Predicted effects of edits to a nanobody against a DUF1850 protein

The target was a DUF1850 domain-containing protein from Alphaproteobacteria, or possibly one domain of it. Its binding site combined aromatic and aliphatic side chains on several strands with the backbone and side chains of neighbouring loops.

Target sequence: MSGLCAVTAAGLLLLAPDTGFHLAWTHSVEKIEWREDWRIDAGQLILEQASVAGSGAGMDPSPEARREGDRWVWRPERKLERLVLALSGYTTDWKLCSESTGCRPLRQMASGDTITLASCD

Starting nanobody: EVQLVESGGGLVKPGGSLRLSCAASGFTIDDYTTAWFRQAPGKEREFVSAIVFHGMIFYADSVKGRFTISRDNAKNSLYLQMNSLRAEDTAVYYCAAGRQTGFFGDYDYWGQGTLVTVSS

Predicted complex (target, then binder):
Amino acid sequence: MSGLCAVTAAGLLLLAPDTGFHLAWTHSVEKIEWREDWRIDAGQLILEQASVAGSGAGMDPSPEARREGDRWVWRPERKLERLVLALSGYTTDWKLCSESTGCRPLRQMASGDTITLASCD
Amino acid sequence: EVQLVESGGGLVKPGGSLRLSCAASGFTIDDYTTAWFRQAPGKEREFVSAIVFHGMIFYADSVKGRFTISRDNAKNSLYLQMNSLRAEDTAVYYCAAGRQTGFFGDYDYWGQGTLVTVSS
């Protein structure tokens, strides 16, 4: 059974048993919310959709994005075996969200300045 | 070793065009969020444009419609085509790369910068 794991020095650590999850962060001052909707299939992480809400930063997405509700949405069709996320600096903390687990800050699951996500397979 | 090397800056009259290049070595550019920043004398460094690692492109409002960011994965290079240049575009332009999503995260690698002067 596939699920989402963190790759650590001690091996794979289960983060969520679901085959779908999303990653999100917010920039509280600029009121920007960034979201990536991911799926696990055949041992790979598949980025199904990315979206952004808010307009306080004075930055617009390119024309490929479409307006859906209060968000700009696009579908990058990106497949990865591993996703490395930086957790350092002034970046708003990443949240990992799934149906089974709800939303949790990724920084609390990492011991360093990065976290590596992969299928548990 | 990771390196980012900008080129293509120079002196240009208002309304003119320049194309900046950023050659990357030590990593595969399409695995990274890559961006241009600029810093005018006496001002803070500001965001210009980015290609996030999954391909979506963002522009600062001040350059949208005039500047075009692009990437050539075969040449491992990032570009900025600057058209309809104005005096307020005068700055040192920096190439940056980071292994995270979004254009407001930290960037791990920075180039040395290339000077663009727009003056009549």

Every structure and binding effect described here was computed, not measured. Residues are numbered sequentially along each chain, without an antibody numbering scheme.

In the starting model, the binder's CDR2 formed backbone hydrogen bonds from I57 and Y59 to target S62 and D60, while its side chains gathered around target W34, P61 and W74. CDR3 covered a patch that included target W25, I32, E36 and M59. This nanobody was the first working design, and each variant was made from the current working design and compared with it.

The first variant combined M56L in CDR2 with T101L in CDR3. M56 had rested on target P61, S62 and W74, while T101 had hydrogen-bonded to target E36 and touched W94. Our calculations indicated that the pair disfavored complex formation. No reliable pose emerged. Leucine cannot supply threonine's side-chain hydrogen bond, but either edit could have been responsible.

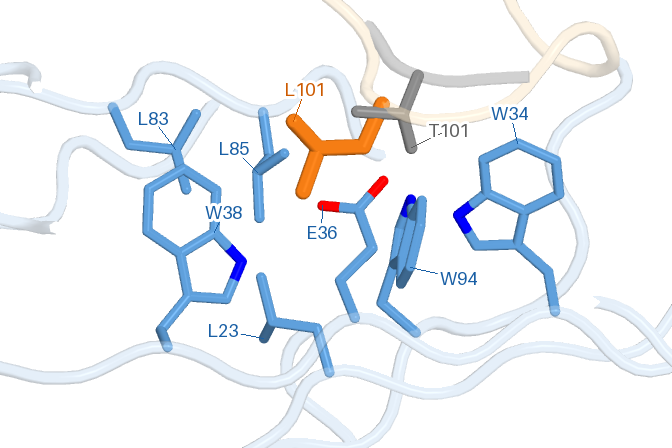
T101L near target E36, L85 and W94, with the old side chain gray, the new one orange and target residues blue. Only one of the repeated predictions is pictured each time, with dashes for its possible hydrogen bonds; the text follows the consensus of the predictions, so the two can differ.

Next came M56Y with G102V, replacing the methionine beside target P61 and W74 and a CDR3 glycine that grazed target W25 and W34. These edits weakened predicted binding, and the nanobody could not be placed with confidence. Both add bulk, so crowding was plausible, as was a loss of the backbone freedom that glycine allows.

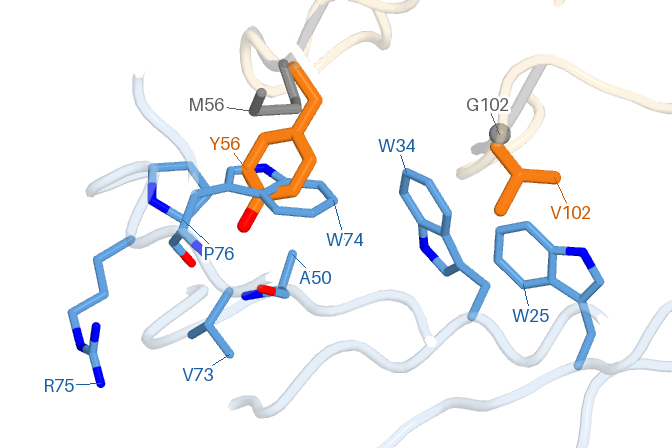
M56Y and G102V laid onto the earlier pose, near target W25, W34 and W74.

H54K and F58I both changed CDR2. H54 had lain against target L47, W74 and P76, and F58 against target W34, P61 and W74. Predicted affinity was compromised, and the binding geometry was uncertain. Lysine might have been unwelcome near target R78, and isoleucine might have covered the tryptophans less well than a ring.

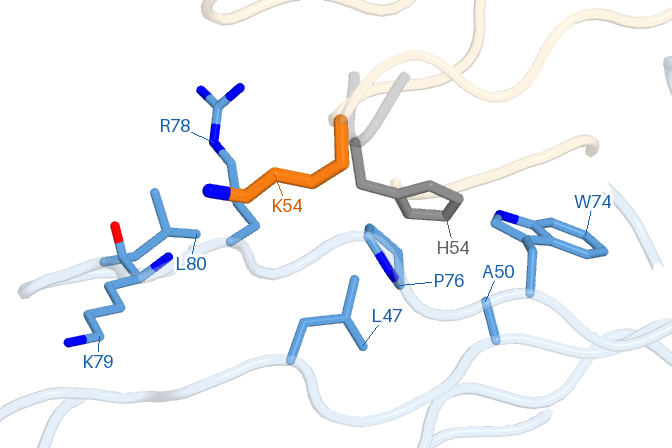
H54K laid onto the earlier pose, near target L47, W74, P76 and R78.

H54M with T101L replaced the same histidine, beside target W74, and the threonine bonded to target E36. Relative to the working design, modelled binding deteriorated. There was no dependable pose to inspect, though both edits removed hydrogen-bonding groups that the site may have needed.

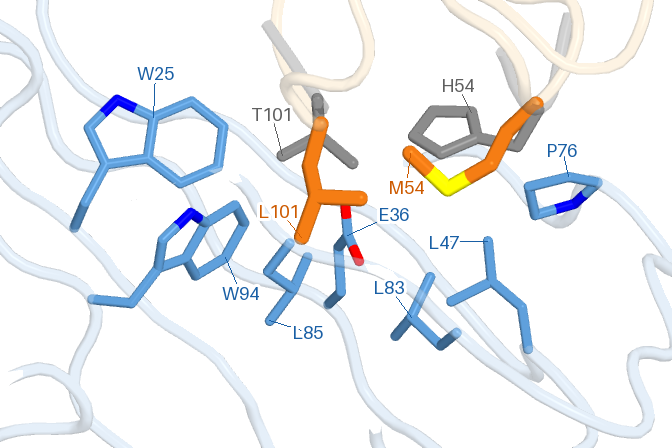
H54M and T101L laid onto the earlier pose, near target E36, L47, P76 and W94.

H54D was paired with F103P, changing the histidine on target L47, W74 and P76 and a CDR3 phenylalanine on target M59. The calculations indicated that this favored complex formation, and both edits entered the working design. D54 hydrogen-bonded to target W74 and still touched P76, while P103 met target W34 as well as M59. Nearby, binder F53 traded its packing against target L83 for R78. Aspartate can accept a hydrogen bond from an indole, and proline may have steadied CDR3, but their contributions could not be separated.

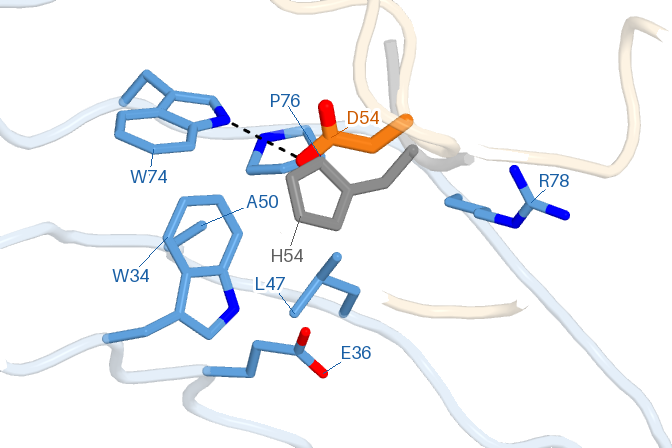
H54D among target L47, W74, P76 and R78.

D54Y and F104R replaced that aspartate, bonded to target W74, and a CDR3 phenylalanine nestled among target W25, I32, A57 and M59. The pair weakened computed binding and left the pose unresolved. Tyrosine may have been too large for the aspartate's place, while arginine brought charge to a mostly nonpolar patch.

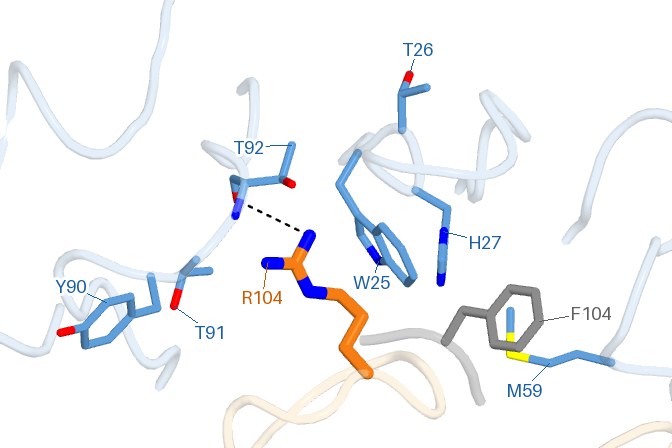
F104R near target W25, H27, M59 and T91.

T101H was made alone, at a CDR3 threonine that by now had no consistent contact with the target. Predicted affinity was greatly improved, and the edit was carried forward. H101 hydrogen-bonded to target E36 and lay against L85 and W94. Elsewhere, binder F53 regained target L83 and binder F104 reached target W34, although some other contacts were lost. Histidine probably suited this spot because its ring offers both a donor for the carboxylate and a flat face for nonpolar neighbours.

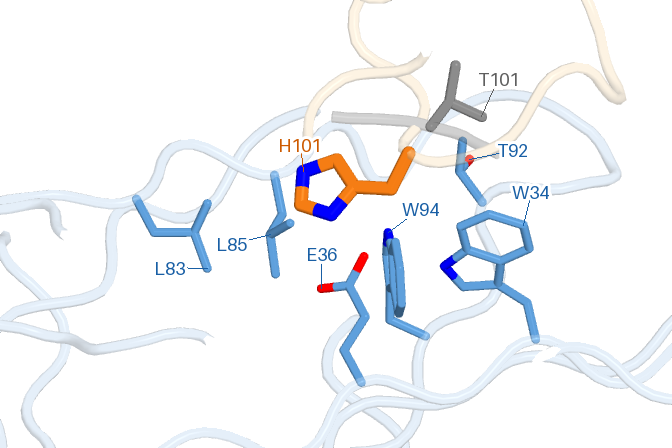
T101H beside target E36, L85 and W94.

F58I, also alone, removed the CDR2 ring that sat against target W34, D60, P61 and W74. Predicted binding deteriorated sharply, with no convincing arrangement of the complex. Here the loss belonged to a single edit. A branched aliphatic side chain apparently could not replace the broad aromatic surface that met the target's tryptophans and proline.

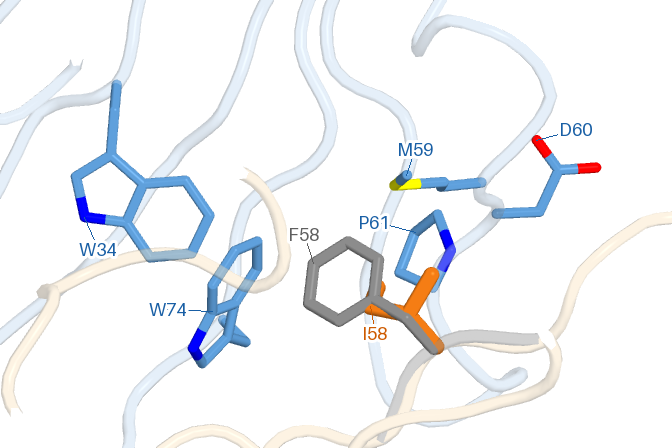
F58I laid onto the earlier pose, near target W34, P61 and W74.

Y59G in CDR2 came with F104W in CDR3. Y59 had paired its backbone with that of target D60, and F104 had touched target W25, I32, W34 and M59. By our calculations the edits favored complex formation, and both were kept. G59 preserved the backbone bond, which needs no side chain. W104 retained the phenylalanine's partners, extended to target V52, S55 and G56, and made a backbone hydrogen bond to target T91. Fuller coverage may have helped, though the glycine could also have contributed. The gain came despite a lost salt bridge between binder K64 and target D60.

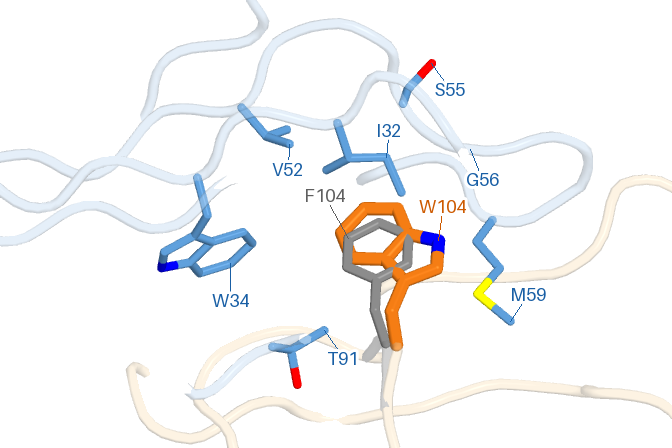
F104W among target I32, W34, V52, S55, G56, M59 and T91.

R99E and H101Y both altered CDR3. R99 had leaned on target V84, while H101 had bonded to target E36 amid W34, L85 and W94. Together they greatly weakened predicted binding, and no trustworthy pose was found. Tyrosine may have been too long to reproduce histidine's hydrogen bond, although this variant could not distinguish that from an effect of the charge reversal.

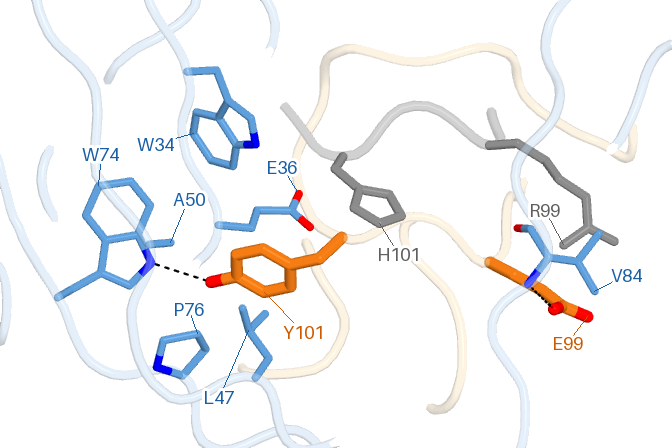
H101Y and R99E, with target W34, E36, W74 and V84.

G59E restored a side chain to the CDR2 position that met target D60 through its backbone. Predicted affinity was essentially unaltered, and the working design kept glycine. E59 made the same backbone bond, binder K64 recovered its salt bridge to target D60, and binder M56 touched target E64. The main chain seemed to matter more here than the side chain, and the added contacts brought no clear benefit.

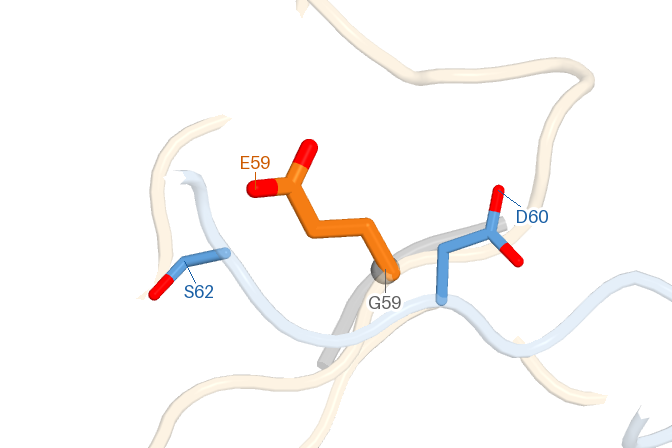
G59E beside target D60 and S62.

D54Q and F58Y changed two CDR2 neighbours of target W74: the aspartate bonded to it and the phenylalanine lying against it, W34 and P61. Modelled binding deteriorated severely, and the nanobody's position became uncertain. Glutamine adds length and removes charge, while tyrosine adds a hydroxyl. That such modest changes cost so much suggested a close fit at one or both positions.

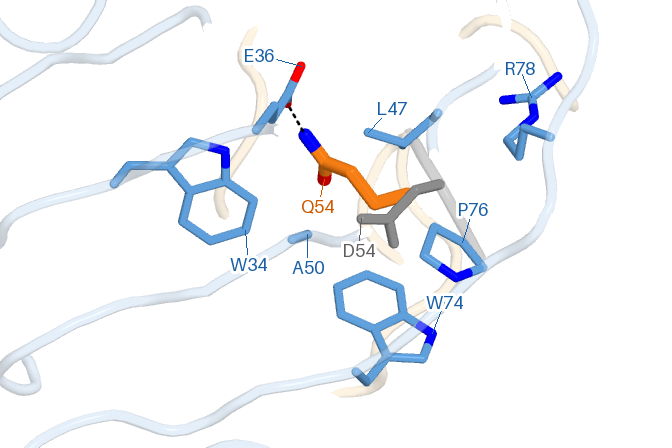
D54Q near target L47, W74, P76 and R78.

In CDR3, R99W and W104T replaced the arginine on target V84 and the tryptophan spread across the target's W25, I32 and W34 patch. The edits weakened predicted binding. W99 touched target V84 and A86, but T104 kept only target M59. Threonine was probably too small to cover the patch, and a tryptophan elsewhere in the loop did not compensate.

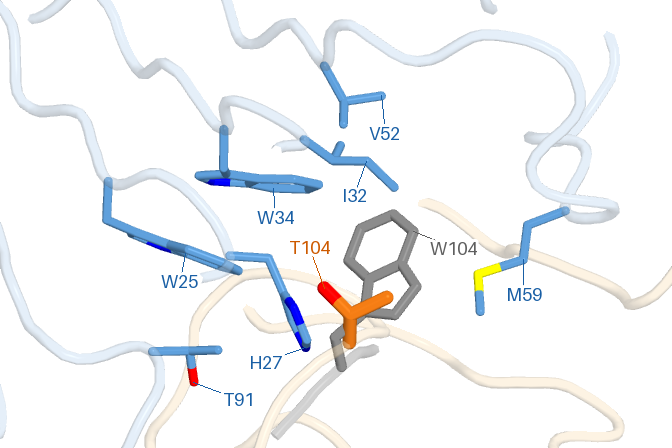
W104T near target W25, I32, W34, V52 and M59.

P103V with W104R changed the proline on target M59 and the same tryptophan. Computed affinity was heavily compromised. V103 still touched target M59. R104 did too, and it formed a salt bridge with target E30 and a hydrogen bond to the backbone of target A57, but it left the rest of the nonpolar patch. The new polar bonds probably could not repay that loss, and removing proline may also have loosened the loop.

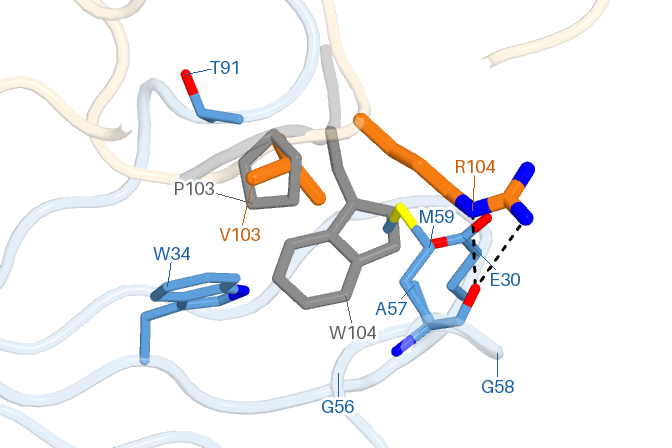
W104R and P103V near target E30, W34, A57 and M59.

Q100T shortened a CDR3 residue that only brushed target T91. Predicted binding persisted about unchanged, and the edit was not retained. T100 made no lasting contact, consistent with a side chain that contributed little to the interface.

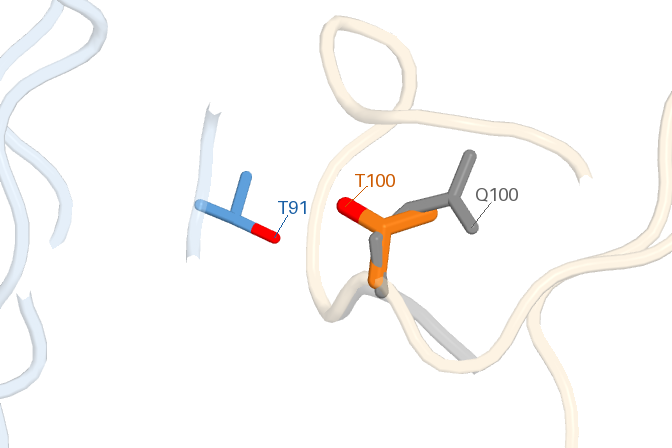
Q100T near target T91.

D54T and G59N altered the aspartate against target L47, W74 and P76 and the glycine paired with target D60. The calculations indicated that they strongly disfavored complex formation. Yet T54 still hydrogen-bonded to target W74, now touching E36, L47 and A50, and N59 kept the backbone bond. Binder F58 did lose target W74, and position 54 no longer met target P76. CDR2 may have seated less well, but the contacts did not fully explain so large a loss.

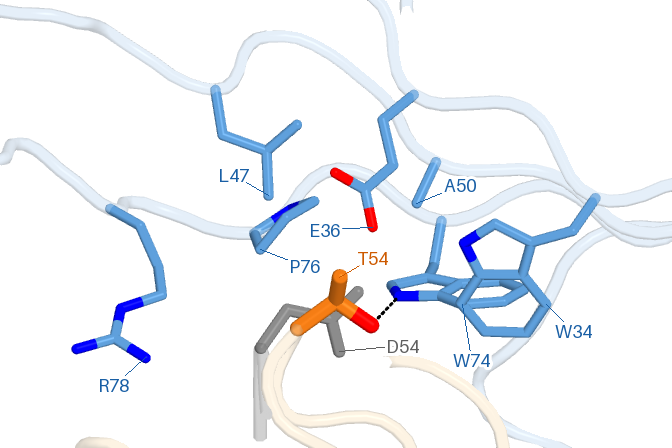
D54T among target E36, L47, A50, W74 and P76.

R99E with W104F reversed the charge beside target V84 and put a smaller ring on the target's W25, I32 and W34 patch. The pair left predicted binding about as it was, so the working design stood. E99 touched target A86, and F104 covered target W25, I32, W34, V52 and M59. Unless the edits offset each other, either aromatic served at position 104 and glutamate was tolerated at 99, making H101Y the likelier cause of the earlier loss alongside R99E.

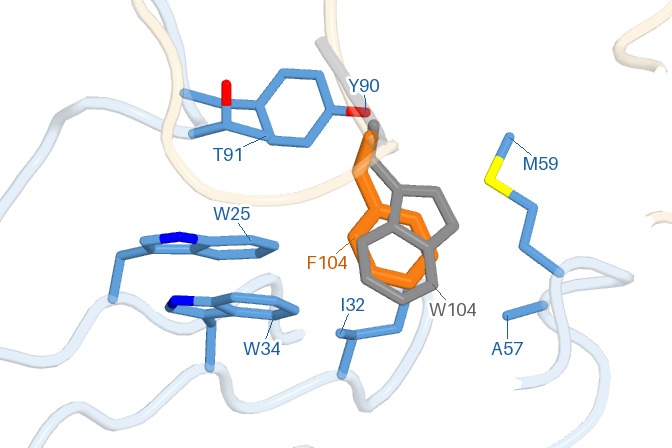
W104F near target W25, I32, W34 and M59.

The best design overall carried H54D, Y59G, T101H, F103P and F104W. It was predicted to bind far better than the starting nanobody, with a confidently modelled interface.

Final nanobody: EVQLVESGGGLVKPGGSLRLSCAASGFTIDDYTTAWFRQAPGKEREFVSAIVFDGMIFGADSVKGRFTISRDNAKNSLYLQMNSLRAEDTAVYYCAAGRQHGPWGDYDYWGQGTLVTVSS

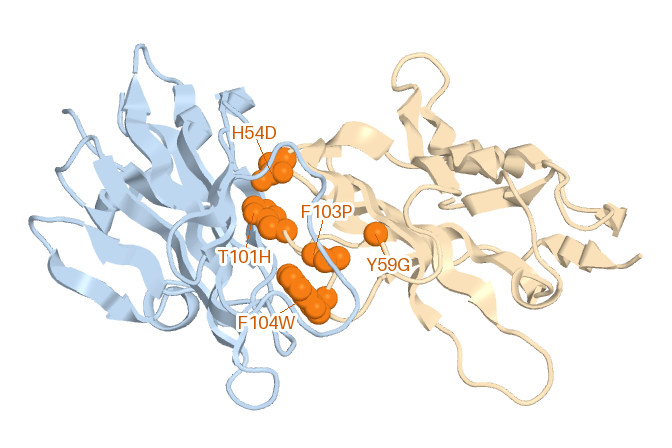
The whole final complex, with the target pale blue, the binder pale orange and the side chains that differ from the start as orange spheres.

The predictions favored a binder that covered this target's nonpolar patches with rings and offered hydrogen-bond partners to target E36 and W74. The clearest preferences, each shown by a single edit, were histidine at binder position 101 and phenylalanine at 58. Paired edits pointed to tryptophan or phenylalanine at 104, and to aspartate at 54 together with proline at 103. Binder M56 was never improved upon, and the untested D30, D31 and F53 engaged target R78. The binder's backbone at 57 and 59 held target S62 and D60, while the side chains at binder positions 59, 100 and probably 99 allowed some freedom.

The predictions argued against isoleucine at binder position 58 and, less directly, against a small or charged residue at 104, leucine or tyrosine at 101, and the replacements tried for D54. Extra salt bridges did not rescue variants that gave up aromatic contacts with the target's tryptophans.